# Side-chain replacements in a minibinder against a Suppressor of fused domain protein

The binder covers a long stretch of its target, a Suppressor of fused domain protein from Actinomycetes. At one end, a helix and neighbouring strands and loops form a largely hydrophobic patch. An exposed strand edge lies in the middle. Beyond it are proline-containing loops and a helix bearing acidic and aromatic side chains.

Target sequence: MTADDGFLGHLEQHLGEIRHIESGHYDLVEFHLPDPGISTVITNGLRFQSLTSTRPQELVCSLWEGQRDIARYFVDSMAGVLLEQGRGLEYGAVVVNDRPVLEGTEMHGVLAHPSPYFGSDFDLFLDASGEPAVQIITLMPVTAPEAALVEAEDADELFERFWAKRPNLLDVTRPSAV

Starting binder, 77 residues: MSFDELFASGGLRPPPVDWRIVTKAKGGLSPDERFERAFARLRRFKEFKIEELLEHFPDASREEVEEAYDEYRARLL

Backbone model:
Amino acid sequence: MTADDGFLGHLEQHLGEIRHIESGHYDLVEFHLPDPGISTVITNGLRFQSLTSTRPQELVCSLWEGQRDIARYFVDSMAGVLLEQGRGLEYGAVVVNDRPVLEGTEMHGVLAHPSPYFGSDFDLFLDASGEPAVQIITLMPVTAPEAALVEAEDADELFERFWAKRPNLLDVTRPSAV
Amino acid sequence: MSFDELFASGGLRPPPVDWRIVTKAKGGLSPDERFERAFARLRRFKEFKIEELLEHFPDASREEVEEAYDEYRARLL
């Protein structure tokens, strides 16, 4: 058991009441915003693992409330990949599969990014001296054309398409914006 | 099969997925540069949303709209 560094308090400040914790090698912490109905799943403990990265990191995914188990899957499976390879994610990276992650959706992967959903001070947990201690990485589900656009250009071009098309980024059943 | 049906029968056991990490390394951006660009991107997106909200709520001041954006789910895409 590592000492409490205040990370859960940071999460509660931004995400509200903890609804569930699934304990394991790291914890999966679940939150629910009832209006408009958003489920958020975030790791608690990944920051203590020996991952090559700029800062210790935790992974988060937010989706519509009916897709909580999908958000948990993205976070848990991605954390497993990072632990296996010993390297963390950088903002702007895409992680893909050759076919849809879930049948009936066009989602082929995730974009690693700061949160477009929560306040601007959510993404960096600061230590007592005010220095960045944990980088929170949002996993944003993306389609194959969207991931390919990021790979060929960058996330700036993808976000221009998001602004133009206004897709529901919290819904894995959405059509592609590219 | 819907994803609800997929998870309901076996709990949290989605089908196997072979993730391949693709880090965009074009141009040789450092991790700090990637960090800064990602936040700059969100700041630009916030400004677009603020302008949209000002058009929708013409009686609100910019400060009121910015406070609402920061406080409420107006920052959701």

The binder lays its first helix and a long loop over the hydrophobic patch, pairs a short strand with the exposed edge, and rests its second helix against the acidic and aromatic region. All structures and outcomes here are computed predictions, untested by experiment. Each mutant is made from and compared with the reference, the best design so far.

## F7L, W19F and A38G

With F7L, W19F and A38G, the model rates binding less likely than for the starting design. Binder Leu7 loses the phenylalanine's packing on target Asp69 and Tyr73. In the binder loop, Phe19 keeps target Met78 and Val81 but cannot make the indole's hydrogen bond to Ser77. Binder Gly38 gives up packing on target Tyr91 and may loosen its helix. Any of these losses could matter.

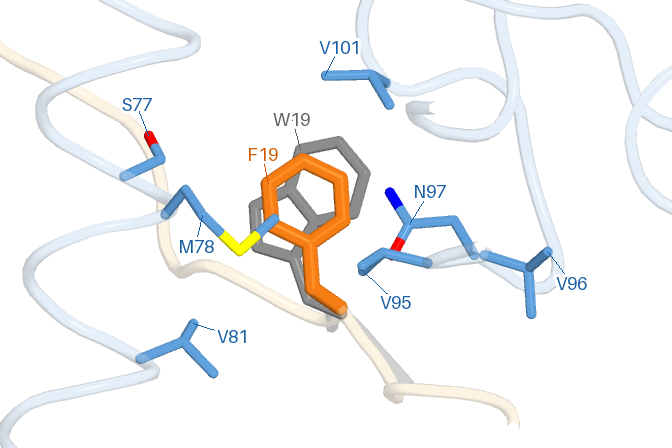
W19F, with the old side chain gray, the new one orange, and target residues including Ser77, Met78 and Val81 blue. These views use one predicted model apiece and draw its polar contacts as dashes; only those that persist from model to model count as bonds in the text.

## V22Q, A38I and R44A

V22Q, A38I and R44A make predicted binding far less likely. The mutant cannot be placed reliably, so only the old contacts offer clues. Binder Val22 pairs with target Val94, binder Ala38 lies against target Tyr91 and Pro114, and binder Arg44 forms a salt bridge with target Glu160. A branched isoleucine may crowd the alanine's site.

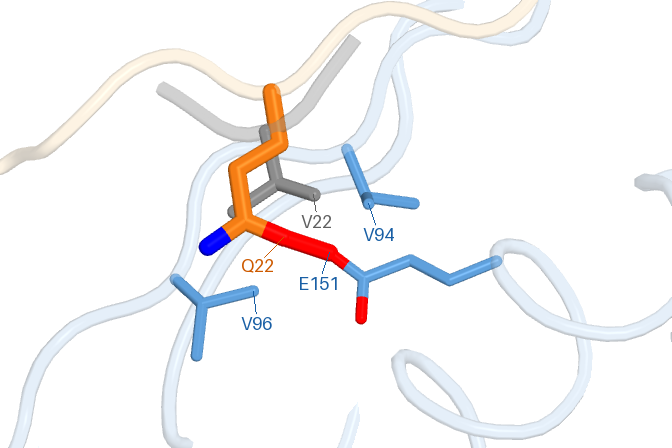
V22Q beside target Val94, Val96 and Glu151.

## D32Q, F45M and E52I

The mutant carrying D32Q, F45M and E52I is less likely to bind, by the model. All lie in the binder's second helix, where position 32 has little contact to lose. Binder Met45 still meets target Trp163 and adds Phe159. Binder Ile52, however, loses both packing on target Trp163 and a salt bridge to Arg166, a plausible cost.

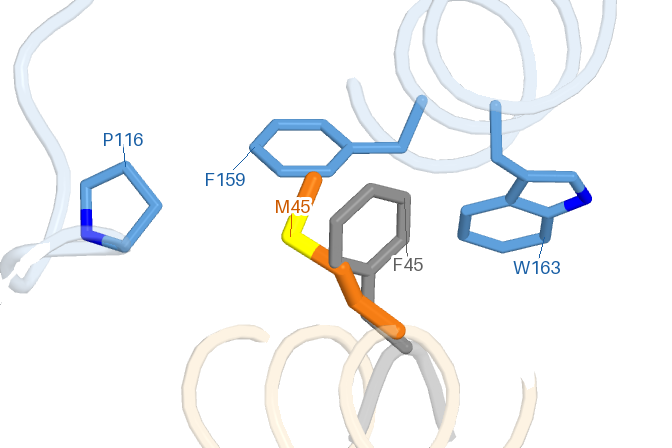
F45M with target Pro116, Phe159 and Trp163.

## F39Y and R73A

Modelled binding becomes far less likely with F39Y and R73A, and no dependable complex emerges. Binder Phe39 normally sits against target Tyr91, Pro114 and Asp123, where an added hydroxyl might fit poorly. Binder Arg73, in the third helix, only grazes target Leu33. These contacts do not settle the cause.

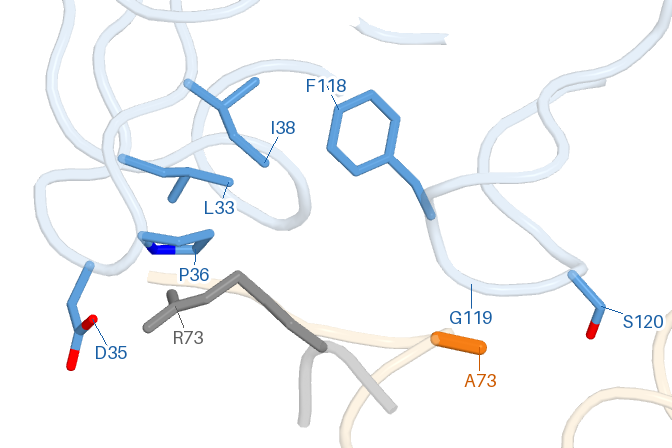
R73A, laid onto the earlier design's pose, near target Leu33, Ile38 and Phe118.

## I21Y, F48D and E52N

Together, I21Y, F48D and E52N lower the predicted likelihood of binding. Tyr21 on the binder strand keeps target Leu89 and Val95 and adds Arg87. The binder's short Asp48 and Asn52 no longer pack against target Trp163, and the salt bridge to target Arg166 disappears. Binder Phe45 and Lys49 also leave that tryptophan, so uncovering its ring may explain the decline.

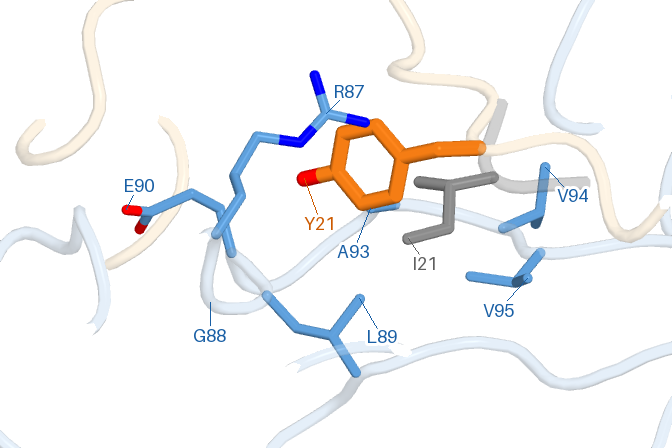
I21Y among target Arg87, Leu89 and Val95.

## A38Y and R73M

A38Y with R73M is far less likely to bind, according to the model, which finds no trustworthy placement. A large side chain again replaces binder Ala38, suggesting limited room against target Tyr91 and Pro114. Yet binder Arg73 is also removed again, so either replacement could be responsible.

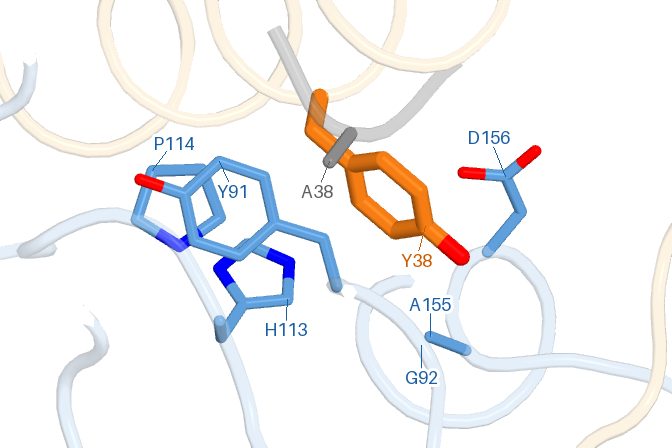
A38Y beside target Tyr91, His113 and Pro114.

## P14K and E52L

The model judges P14K with E52L less likely to bind. In the binder loop, Lys14 retains target Tyr73 and gains a salt bridge to Asp76. Binder Leu52 touches target Trp163 and Arg166 but offers no opposite charge. Every mutant lacking binder Glu52 has fared worse, which suggests its charge matters, although losing proline's rigidity could also contribute here.

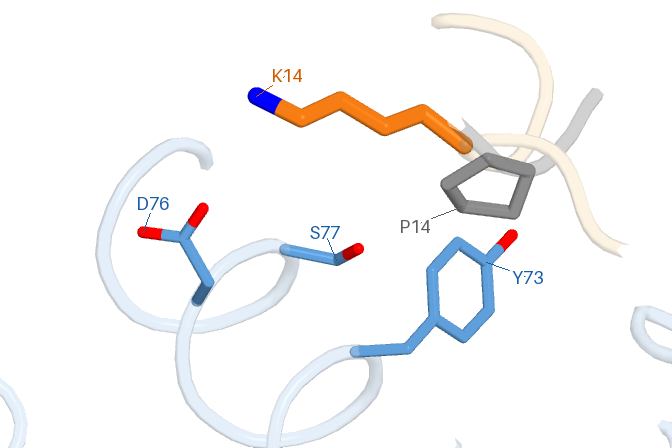
P14K near target Tyr73 and Asp76, with the old binder laid onto the new pose.

## L6F, F7I and F39M

L6F, F7I and F39M leave predicted binding about as likely as before. In the binder's first helix, Phe6 spreads over target Asp69, Ile70, Tyr73 and Leu102, while binder Ile7 shifts to target Ile70. Binder Met39 keeps target Pro114 but loses Tyr91. Gains and losses may cancel, and the starting design remains the reference.

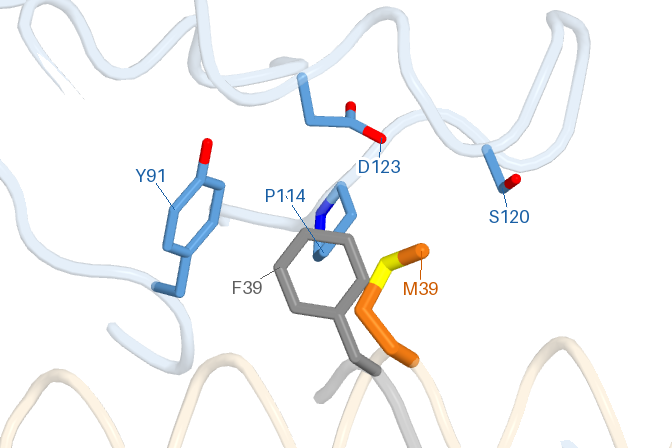
F39M with target Tyr91, Pro114, Ser120 and Asp123.

## W19F and F48R

With W19F and F48R, the design is more likely to bind, by the model. Binder Arg48 preserves packing on target Trp163 and takes over the salt bridge to target Glu160 from binder Arg44. Arginine suits such a site because it can lie along a ring while pairing with an acid. Binder Phe19 retains target Met78, Val81, Val95 and Val101. Neither replacement is tested alone, and both enter the new reference.

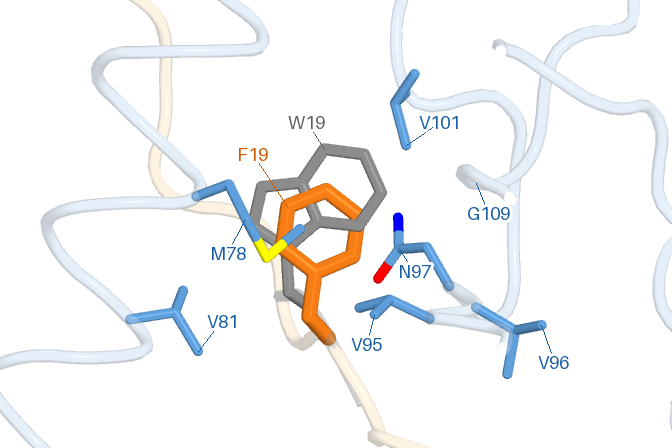
W19F among target Met78, Val81, Val95 and Val101.

## F3M and D32G

F3M and D32G make no appreciable difference to the computed likelihood of binding. Binder Met3 loses the ring's packing on target Ile70 and Thr105, and binder Gly32 gives up a glancing contact with target Thr54. These contacts appear dispensable.

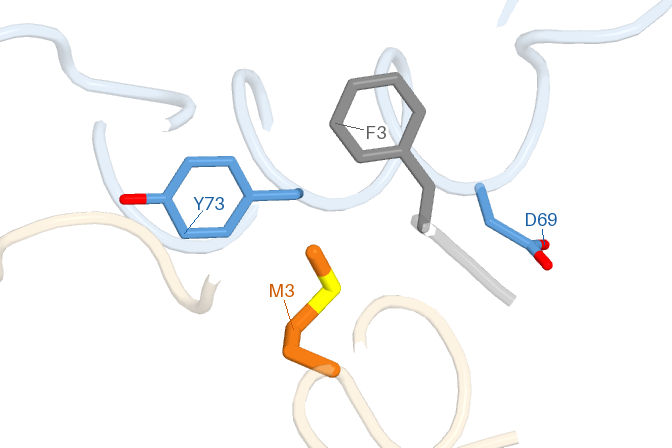
F3M near target Asp69 and Tyr73, with the old binder laid onto the new pose.

## P15W, K24P and G27L

P15W, K24P and G27L raise the predicted likelihood of binding. Binder Pro15 only brushes target Tyr73, whereas the tryptophan settles among target Phe74, Ser77, Met78, Val81, Val95, Val101, Gly109 and Val110 and hydrogen-bonds to Asn97. This is largely the pocket that binder Trp19 fills in the starting design, and binder Phe19 now sits alongside.

In the loop after the binder strand, Pro24 trades target Glu151 for Glu153 and Asp154, and binder Leu27 also reaches target Asp154. Filling the pocket is a likely but unisolated explanation. All three replacements pass into the reference.

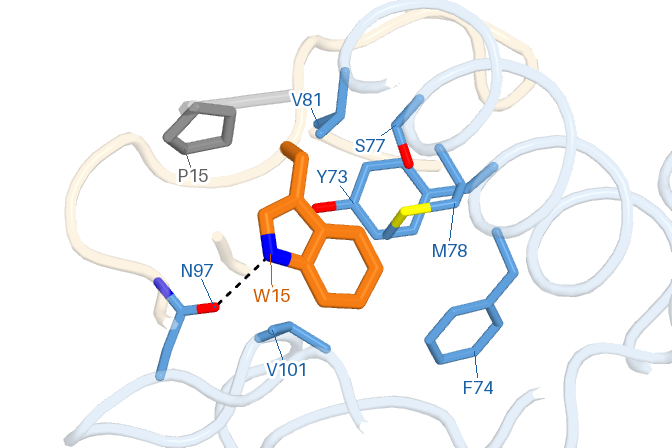
P15W with target Phe74, Met78, Val81 and Asn97, the old binder laid onto the new pose.

## K49V, L76F and L77F

The model finds the K49V, L76F and L77F mutant about equally likely to bind. Binder Val49 removes a positive charge near target Arg166 and contacts Trp163. At the binder's tail, Phe76 finds no lasting partner, while Phe77 covers target Pro116, Tyr117 and Leu169. Packing lost elsewhere, including binder Val22 against target Val94, may offset this. The reference stands.

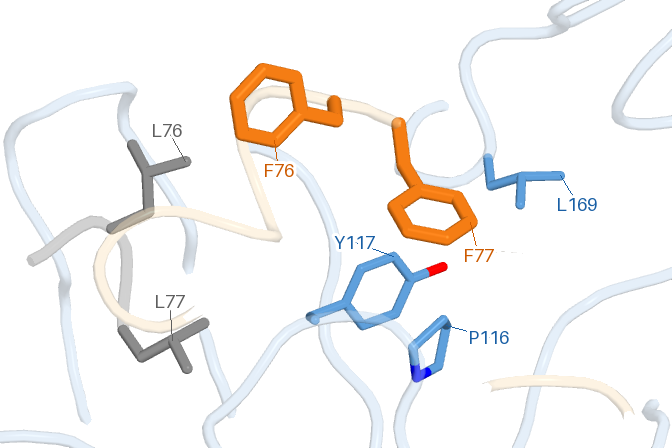
L77F and L76F near target Pro116, Tyr117 and Leu169, with the old binder laid onto the new pose.

## F3Y and F45W

After F3Y and F45W, predicted binding is essentially unchanged. Binder Tyr3 keeps target Ile70 but loses Thr105. Binder Trp45 adds target Phe162 to Phe159 and Trp163, with no evident benefit from the larger ring.

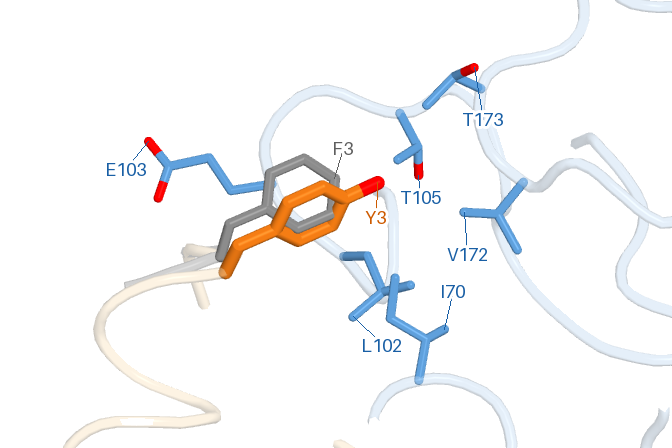
F3Y beside target Ile70, Leu102 and Thr105.

## F19V, T23I and L77I

F19V, T23I and L77I give a mutant about as likely to bind as the reference, by the model. Binder Val19 still touches target Val81 and Val95, suggesting that a ring is unnecessary once binder Trp15 occupies the pocket. Binder Ile23 loosens contact with target Ala93, and binder Ile77 moves from target Tyr117 to Pro116 and Leu169.

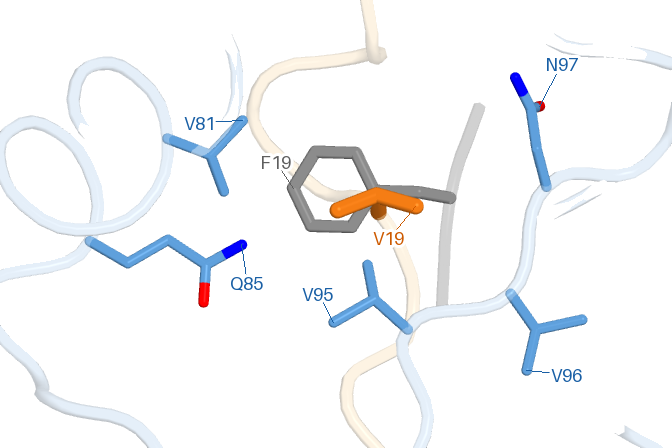
F19V with target Val81, Gln85 and Val95.

## R37K and F45W

The computed likelihood of binding holds steady with R37K and F45W. Binder Lys37 preserves the salt bridges to target Asp154 and Asp156, so either positive side chain seems to serve. Binder Trp45 again reaches target Phe162 without a net gain.

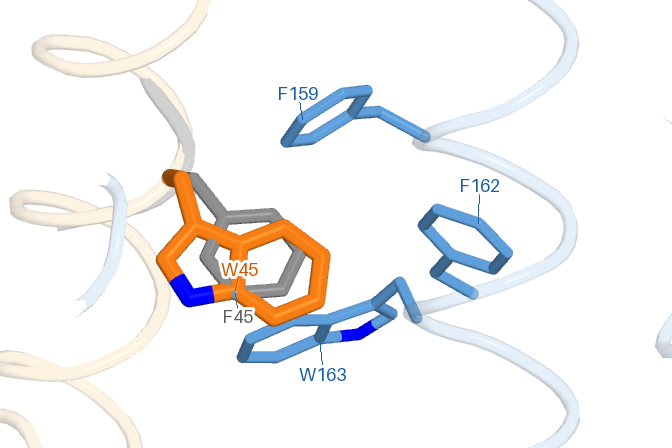
F45W against target Phe159, Phe162 and Trp163.

## F35K and L42N

For F35K with L42N, the model rates binding about as likely as for the reference. Binder Lys35 keeps target Tyr91, loses Leu124 and Gln135, and brings a like charge near Arg55. Binder Asn42 exchanges much of the leucine's packing for hydrogen bonds to the backbone of target Pro114 and Ser115, which may compensate. Neither replacement is kept.

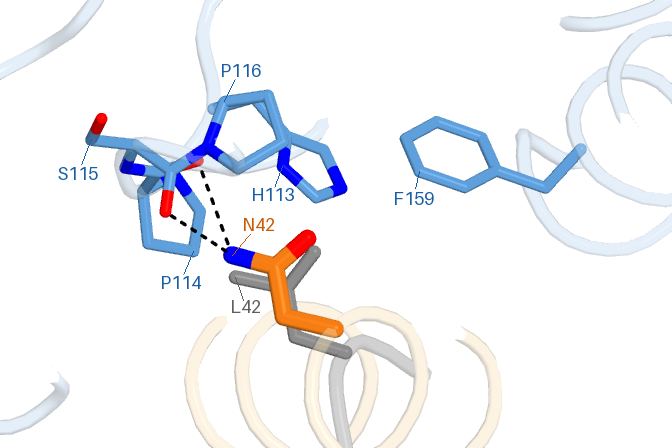
L42N beside target Pro114, Ser115 and Pro116.

## The final design: P15W, W19F, K24P, G27L and F48R

The best design carries these five replacements and is predicted to be far more likely to bind than the start, with a confidently modelled interface.

Final sequence: MSFDELFASGGLRPWPVDFRIVTPAKLGLSPDERFERAFARLRRFKERKIEELLEHFPDASREEVEEAYDEYRARLL

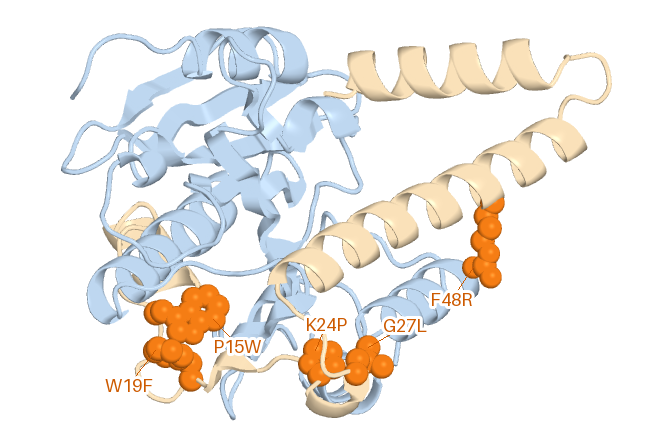
The final complex, with the target pale blue, the binder pale orange, and side chains that differ from the start as orange spheres.

## What this target wants from a binder

Because replacements come in groups, preferences at single positions are inferences. The predictions favor a tryptophan at binder position 15, filling the pocket around target Phe74, Met78 and Val95, with a hydrophobic neighbour at binder position 19. Binder Arg20 and Val22 supply backbone pairing with target Val96 and Val94.

Along the second helix, the favored designs match charges and cover rings. Positive side chains at binder positions 37, 41, 44 and 48 face target Asp154, Asp156 and Glu160, while binder Glu52 pairs with target Arg166. An aromatic residue at binder position 45 and long side chains at 48 and 52 cover target Trp163. Small binder Ala38 fits against target Tyr91 and Pro114.

The predictions argue against bulk at binder position 38, removing binder Glu52, and uncovering target Trp163. They also suggest caution with binder Arg73, which finally rests on target Tyr117 and Phe118, and with tyrosine at binder position 39. Binder positions 3, 76 and 77 tolerate the replacements tried but show no predicted gain.